The target was a bacterial BPL/LPL catalytic domain-containing protein: MPWLFRDTGCRTGSYNMEYDESLAKTLLVSDHAFVVRVYGWHPPAISLGWHQDVSEIDIDAAATAGIDVVRRPTGGRAILHSDEVTYSVVMVASQKGVLSVYQSISEALTRGLRALGAPVVLEKSQPHFPSLYRSPSSVACFASAARYEIQISGRKLVGSAQRRYARPDGQEVVLQHGSILLGNDHLRIVDFMKHLDGDQRVRMREELREKTIDLSSALGRVVKSEEVILALRKGFEEAWGIVFSANGGQEAGETAAGRGAGIV

The starting binder was a 117-residue nanobody: EVQLVESGGGLVQPGRSLTLSCAASGFTFSNYLMGWYRQAPGKQRELVAAIVDKYIKYADSVKGRFTISRDNAKNSIYLQMNSLRPEDTALYYCAAIDTFGSGKLYWGQGTQVTVSS

Computed backbone of the complex, before any changes:
């Protein structure tokens, strides 16, 4: 199976979410290459989870600060994307592969981050039972599903979410994307949350600061996106035993506009 | 409520053509993955063709002979079946998959295609 590694640079929030969704759509009916994409955000953007109520975000404050507000196809809470490397993986998997895909991506990310010198640990956690997931096929085992969280000293470094799309052949397209923090600008999200008083805002910022960590703080130096991107590419190659294709066949016109990349 | 109604089946001679239609209602048609499946007696239901936006997939056994198309204004998909063979004899089902929502698969009642002298 050919794999592509793509660095699309820093793009708007709309571009980034449309790109990830377009990659998934391409695989709904095709057997073309799977993609690992890395990207950034310019301007910074708040992404809302698929079911999250947009009224939780102070859109006027975000607009005044020059921050995009977008909805992502995956679940979870709002995240301010700024000083980070964002990754996405789009692939086809069987229905049995939900937890193993999450684990294998987390293991590849961990390998790349450790090669940078980051002392990451992969911690097992219990997933939520989101309404968008398929009906529970193992009702007696609701708590048996788990996902892995990438941490340094108990503080979250990588925030990830996964969405699955049914294929006509009974397999699924998996989209997983996540933020790898380079700095702490993500803490500013509290300034864009609706209905917080000043005390609540301070407490939320302190909680987020205590529960998260960024690579620059962990390594005691400024960590640049370019070095993280190289480390991630190698991490995927080594963990999965793959070699990313140079640039396989492409569908015409898919490389020029803000529409989904020509994965082909 | 999602409803899918197939039409256009019948008896045809080998080498001839037939067009199946599927009319859909109860959902935002343009957002769904649409497809045709078929089931011959004693066999598993198999994918024949699927379409989402501009992307199309065909089963290998029908490539070059069958064409799926989609008319969003009429909330319909079509299957143009050319160069029909006896092994194409089956009950043909329209299907819709709520790919970007629940992932639920919906079926029509089916229309019989019989290819025989």
């Amino acid at each position: 199976m050919p794999w592509l590694f793509r660095d699309t640079g820093c793009r708007t929030g709309s571009y980034n979410m449309e790109y990830d969704e377009s990659l998934a759509k391409t695989l709904l009916v095709s057997d073309h290459a799977f993609v690992v994409r890395v990207y950034g955000w310019h301007p910074p953007a708040i992404s809302l989870g698929w079911h999250q109520d947009v009224s939780e975000i102070d859109i006027d404050a975000a607009a005044t600060a020059g921050i995009d507000v977008v909805r992502r196809p995956t679940g979870g809470r709002a995240i301010l994307h700024s000083d980070e490397v964002t990754y996405s993986v789009v692939m086809v998997a069987s229905q049995k592969g939900v937890l193993s895909v999450y684990q294998s991506i987390s293991e590849a990310l961990t390998r790349g981050l450790r090669a940078l010198g980051a002392p990451v640990v992969l911690e097992k956690s219990q997933p939520h039972f989101p309404s968008l997931y398929r009906s529970p096929s193992s009702v007696a085992c609701f708590a048996s599903a788990a996902r892995y969280e990438i941490q340094i000293s108990g503080r979250k470094l990588v925030g990830s979410a996964q969405r699955r799309y049914a294929r006509p052949d009974g397999q699924e397209v998996v989209l997983q994307h996540g933020s790898i923090l380079l700095g702490n600008d993500h803490l500013r999200i509290v300034d864009f949350m609706k209905h917080l008083d000043g005390d609540q805002r301070v407490r939320m910022r302190e909680e987020l600061r205590e529960k998260t960590i960024d690579l620059s703080s962990a390594l005691g130096r400024v960590v640049k996106s370019e070095e993280v991107i190289l480390a991630l590419r190698k991490g995927f190659e080594e963990a999965w035993g793959i070699v990313f294709s140079a640039n396989g066949g492409q569908e015409a016109g898919e490389t020029a506009a803000g529409r989904g990349a020509g994965i082909v | 409520e999602v409803q899918l109604v197939e039409s256009g089946g019948g008896l045809v001679q080998p080498g001839r053509s037939l067009t199946l239609s599927c009319a859909a209602s109860g959902f935002t048609f343009s957002n769904y993955l649409m497809g045709w499946y078929r089931q011959a007696p004693g066999k598993q239901r198999e994918l024949v063709a699927a379409i989402v936006d501009k992307y199309i997939k065909y089963a290998d056994s029908v490539k070059g002979r069958f064409t799926i198309s989609r008319d969003n204004a009429k909330n319909s998909i079509y299957l143009q079946m050319n160069s029909l063979r006896p092994e194409d004899t089956a009950l043909y089902y329209c299907a819709a998959i709520d790919t970007f929502g629940s992932g639920k698969l919906y079926w029509g009642q089916g229309t019989q295609v019989t290819v025989s002298s």

The site comprised a target helix bearing S22, K25, L28 and V29, a strand from R163 to R167, and nearby loop residues including S30, W50 and P168. At the start, the binder's CDR2 lay against the helix, CDR3 reached across to the strand, and CDR1 and framework residues helped to surround target P168. Numbering is sequential along each chain and follows no antibody scheme. Every structure and binding outcome described here was predicted by computation, and none was measured.

## Mutant 1: I56Y

I56Y, in CDR2, was predicted to leave binding about the same. Isoleucine and tyrosine both only grazed target V29, so the ring added no substantial contact, and the neighbouring binder residue Y55 lost its packing against V29. The starting design remained the parent sequence.

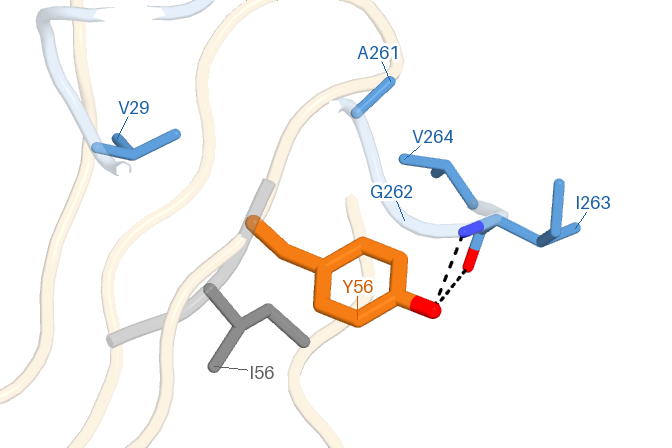
I56Y near target V29 and A261 to V264, with the old side chain in gray, the new one in orange and target residues in blue. In every panel, a dashed line is a polar contact in that particular model; a bond that most other predictions lack is treated as absent in the text.

## Mutant 2: L33W/L105I

L33W/L105I, in CDR1 and CDR3, was predicted to bind better and became the parent sequence. Leucine 33 had rested against target V29 and P168. Tryptophan kept P168, packed against L28 and formed a hydrogen bond to the L28 backbone, which an indole NH can do and a leucine side chain cannot. Position 105 went from no steady contact to a light touch on P168.

The pose also shifted. Binder Y37, L47 and A50 let go of P168, while Y55 met target S22 and T99 formed a backbone hydrogen bond with target A166. This pair alone could not separate the effects of the two mutations.

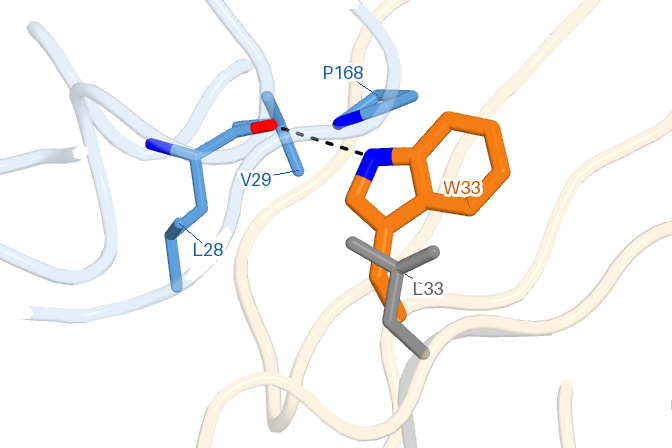
L33W with target L28, V29 and P168.

## Mutant 3: Y55W/I56L

The CDR2 pair Y55W/I56L was predicted to weaken binding greatly and was dropped. Y55 had lain against S22 and K25 of the target helix, while I56 only brushed V29. The mutant could not be placed reliably, so its contacts were unknown. Tryptophan may have been too bulky beside the helix, though I56L could also have contributed.

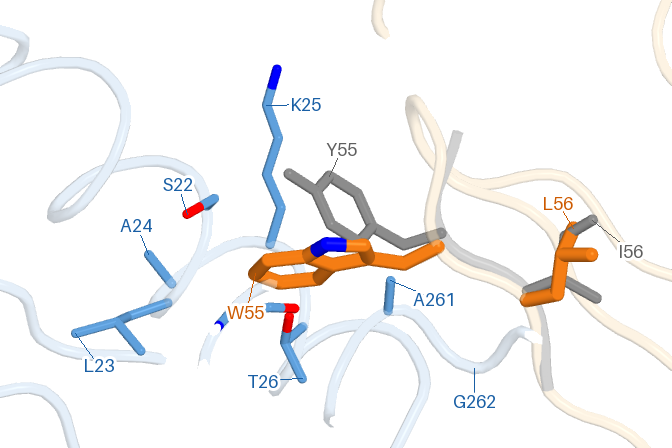
Y55W/I56L laid onto the parent's pose, near target S22 to T26, A261 and G262.

## Mutant 4: V52S

With V52S in CDR2, the nanobody was predicted to bind far worse. Valine had nestled among target K25, L28 and V29, and with serine no dependable pose emerged. A small polar side chain probably made a poor partner for this patch of aliphatic carbon. Valine was retained.

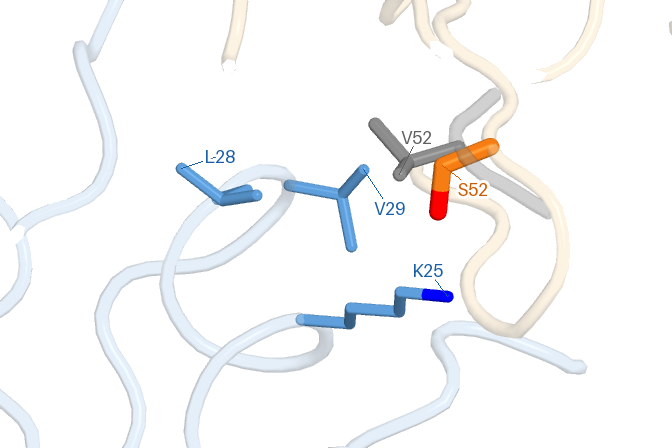
V52S laid onto the parent's pose, beside target K25, L28 and V29.

## Mutant 5: V52I

V52I was predicted to weaken binding sharply and was discarded. Isoleucine preserved the hydrophobic, branched character of valine, yet the fit against target K25, L28 and V29 gave way to an uncertain placement. Together with serine, this suggested that the position needed a nonpolar side chain but had little room for even one more carbon.

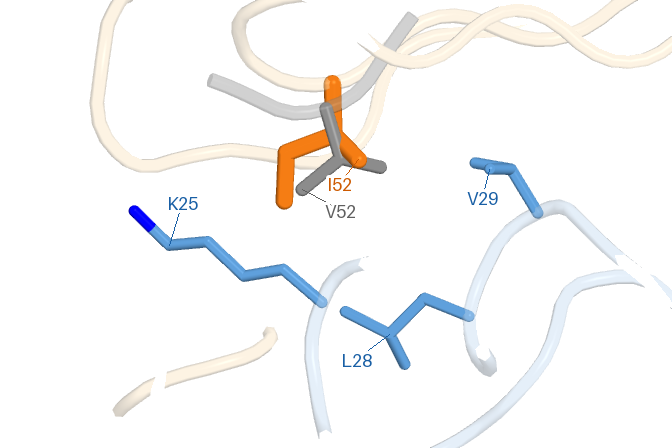
V52I with target K25, L28 and V29.

## Mutant 6: W33M/I56M

W33M/I56M was predicted to bind far worse, leaving the parent sequence unchanged. No reliable complex was obtained. Methionine is flexible and hydrophobic, but it lacks the flat ring that W33 set against target L28 and P168, as well as the donor for the L28 hydrogen bond. That loss was a plausible cause, although the mutation at position 56, on the fringe of target V29, was not tested separately.

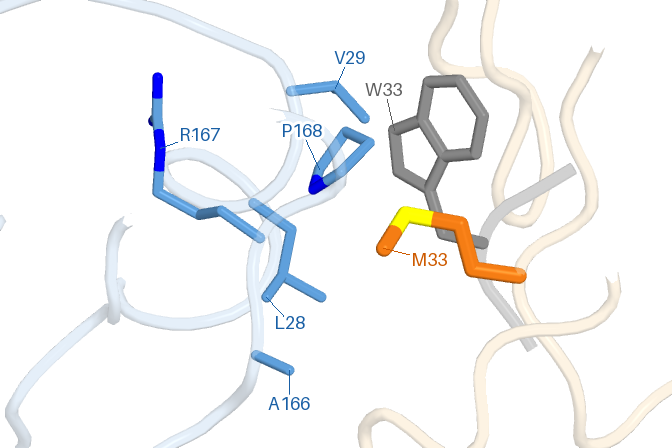
W33M with target L28, V29 and A166 to P168.

## Mutant 7: I51V/I56W

Combining I51V/I56W in CDR2 was predicted to weaken binding severely, and neither mutation was kept. Both isoleucines had made only glancing contact with target V29, and the mutant had no trustworthy pose. Such faint contacts did not explain so large a loss; a change in the shape of CDR2 was one possibility.

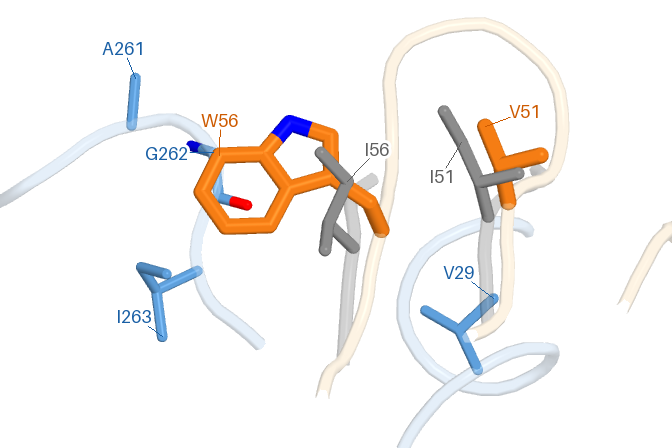
I51V/I56W near target V29 and A261 to I263.

## Mutant 8: I56Y

I56Y, now made alongside W33 and I105, was predicted to strengthen binding and entered the parent sequence. Tyrosine skimmed target V29, as isoleucine had, and also just reached A261, a small addition that hardly explained the gain. The same mutation had been neutral in the starting design, so its value apparently depended on the background, perhaps through the shifted pose.

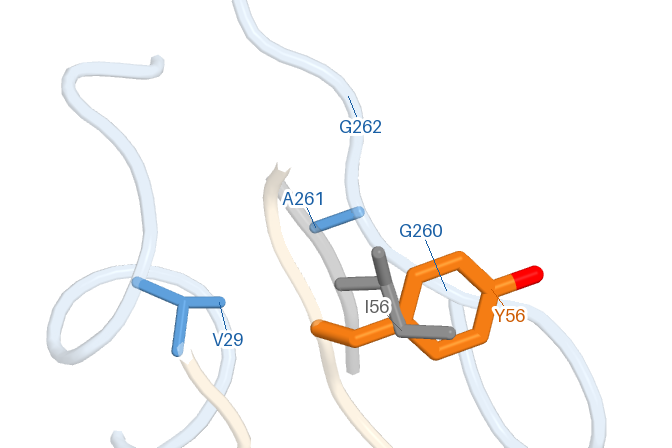
I56Y near target V29 and G260 to G262.

## Mutant 9: T99Y/F100G

The CDR3 mutant T99Y/F100G was predicted to bind worse and was set aside. Tyrosine 99 preserved threonine's packing against target L28 and Y165 and its backbone hydrogen bond with A166. F100 had leaned on target W50, R163 and Y165, whereas glycine made only a backbone hydrogen bond to R163. Losing a ring suited to these aromatic and arginine neighbours was a likely cost, though neither mutation was isolated.

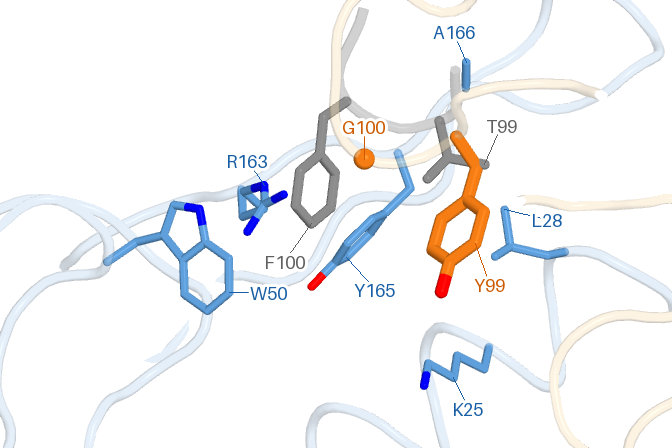
T99Y/F100G with target L28, W50, R163, Y165 and A166.

## Mutant 10: Y58S

Y58S, in CDR2, was predicted to bind better and was carried forward. Neither tyrosine nor serine held a steady contact with the target. Elsewhere, binder V52 regained packing against target K25, and binder K57 lost its contact with V29. The benefit was presumably indirect, possibly a small adjustment in how CDR2 sat on the helix.

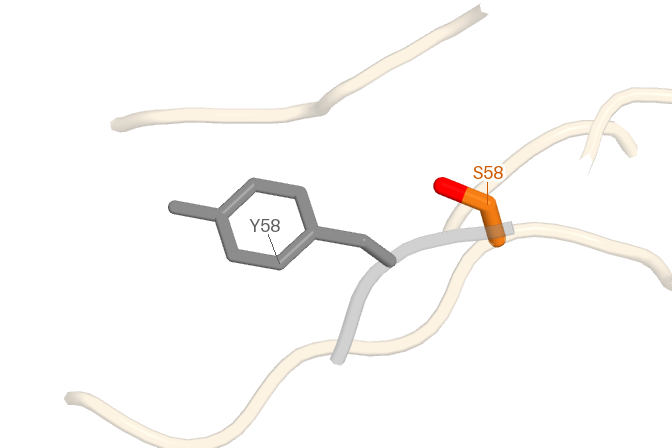
Y58S, with no target residue close enough to be drawn.

## Mutant 11: D98L

D98L in CDR3 was predicted to weaken binding greatly, so aspartate stayed. It had only brushed target A166, and leucine made no lasting contact. The larger changes were next door: binder T99 lost its packing against L28 and its hydrogen bond with A166, and F100 lost target Y165. D98 may therefore have held the loop in a shape that presented those neighbours to the target.

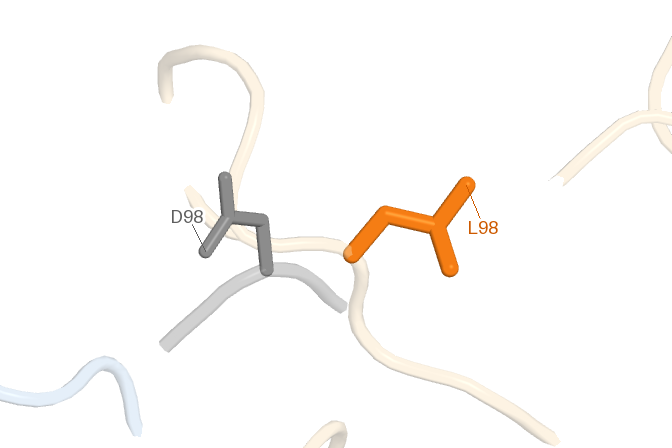
D98L, with no target residue near enough to be shown.

## Mutant 12: Y55S/K57L

The nanobody carrying Y55S/K57L was predicted to bind far worse and was not kept. In the parent sequence, Y55 covered target S22 and K25, and K57 rested against S30. The mutant could not be positioned with confidence. Removing the ring, replacing the charged lysine, or both may have loosened CDR2 from the helix and the loop after it.

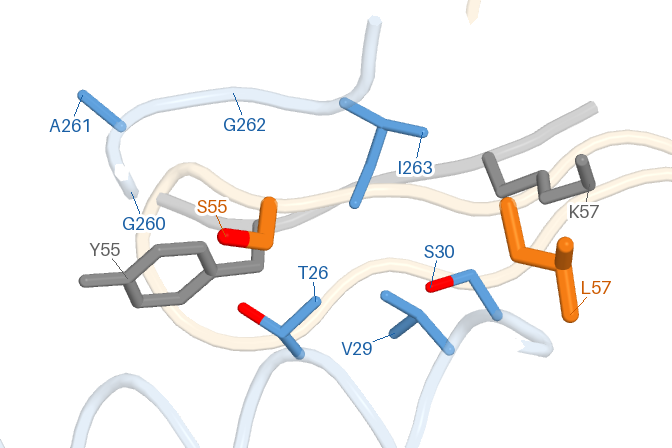
Y55S/K57L laid onto the parent's pose, near target T26, V29, S30 and G260 to I263.

## Mutant 13: W33E/Y56T

W33E/Y56T was predicted to weaken binding severely and was rejected. No convincing pose replaced the one in which W33 engaged target L28 and P168 and Y56 grazed V29 and G262. Glutamate would bring a charge to a nonpolar patch and could not normally donate a hydrogen bond to the L28 backbone. Y56T also removed a previously favorable tyrosine, so both mutations may have mattered.

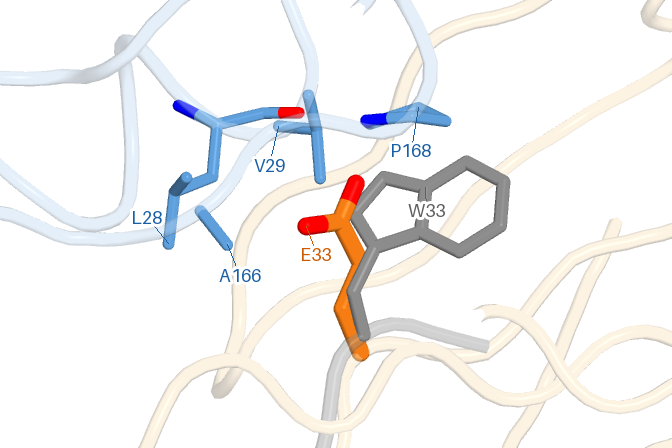
W33E laid onto the parent's pose, beside target L28, V29, A166 and P168.

## Mutant 14: W33L

The reversion W33L was predicted to bind far worse, and tryptophan was retained. Leucine still touched target L28 and P168 but lacked the hydrogen bond to L28. Several starting contacts returned, with binder Y37 and L47 on P168 and K57 on V29. Meanwhile V52 lost target K25, Y55 lost S22, and T99 lost its hydrogen bond with A166. This single mutation isolated the importance of W33 and suggested that it supported the arrangement of the whole interface.

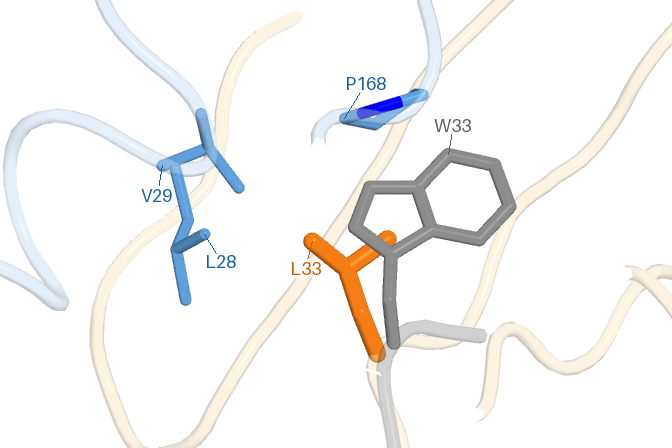
W33L with target L28, V29 and P168.

## Mutant 15: T99F

Predicted binding was essentially unchanged by T99F, and the parent sequence stood. Phenylalanine reproduced threonine's contacts with target L28 and Y165 and its backbone hydrogen bond with A166, which required no particular side-chain group. Binder D53 no longer packed against target K25, nor F100 against W50, perhaps offsetting any benefit from the larger side chain.

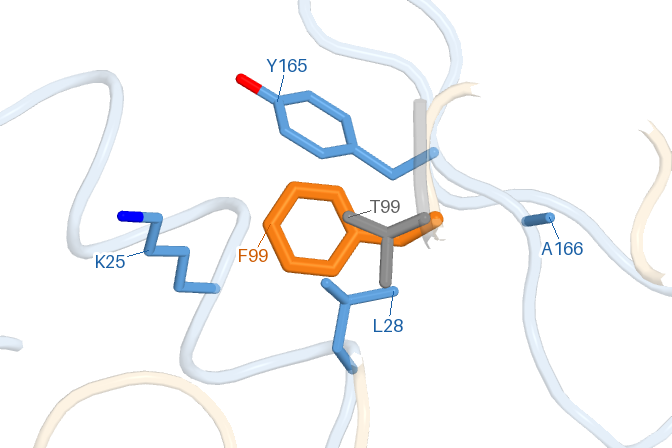
T99F with target K25, L28, Y165 and A166.

## The final design and the target's preferences

The best design was mutant 10, which carried L33W/I56Y/Y58S/L105I. It was predicted to bind far better than the start, with a confidently modelled interface.

Its sequence was: EVQLVESGGGLVQPGRSLTLSCAASGFTFSNYWMGWYRQAPGKQRELVAAIVDKYYKSADSVKGRFTISRDNAKNSIYLQMNSLRPEDTALYYCAAIDTFGSGKIYWGQGTQVTVSS

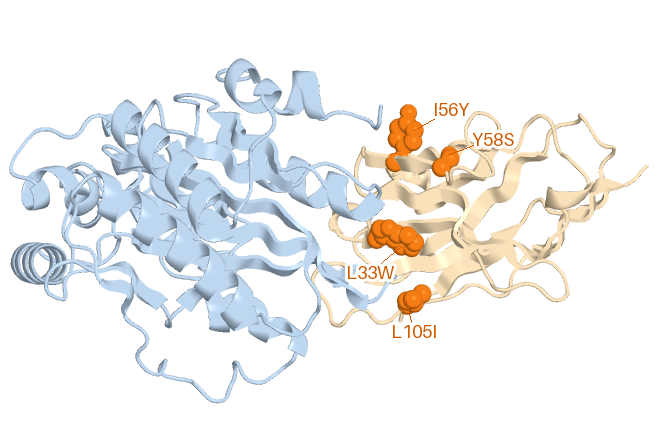
The final complex, with the target in pale blue, the binder in pale orange and side chains that differ from the start as orange spheres.

The predictions favored a binder that held the target's helix and strand together. Tryptophan at binder position 33 spanned target L28 and P168 and hydrogen-bonded to the L28 backbone, with I97 also against P168. Along the helix, the favored design placed a compact valine at 52, an aspartate at 53 in a salt bridge with target K25, a tyrosine at 55 over S22 and K25, and a lysine at 57 beside S30. On the strand, it used the backbone of position 99, where threonine and phenylalanine served about equally, and an aromatic ring at 100 against target W50, R163 and Y165.

The predictions also favored binder Y56, S58 and D98, although these made little or no direct contact. They argued against leucine at 33 or 98 and against either serine or isoleucine at 52. Less certainly, because the evidence came from paired mutations, they disfavored methionine or glutamate at 33, replacing Y55, and removing the ring at 100.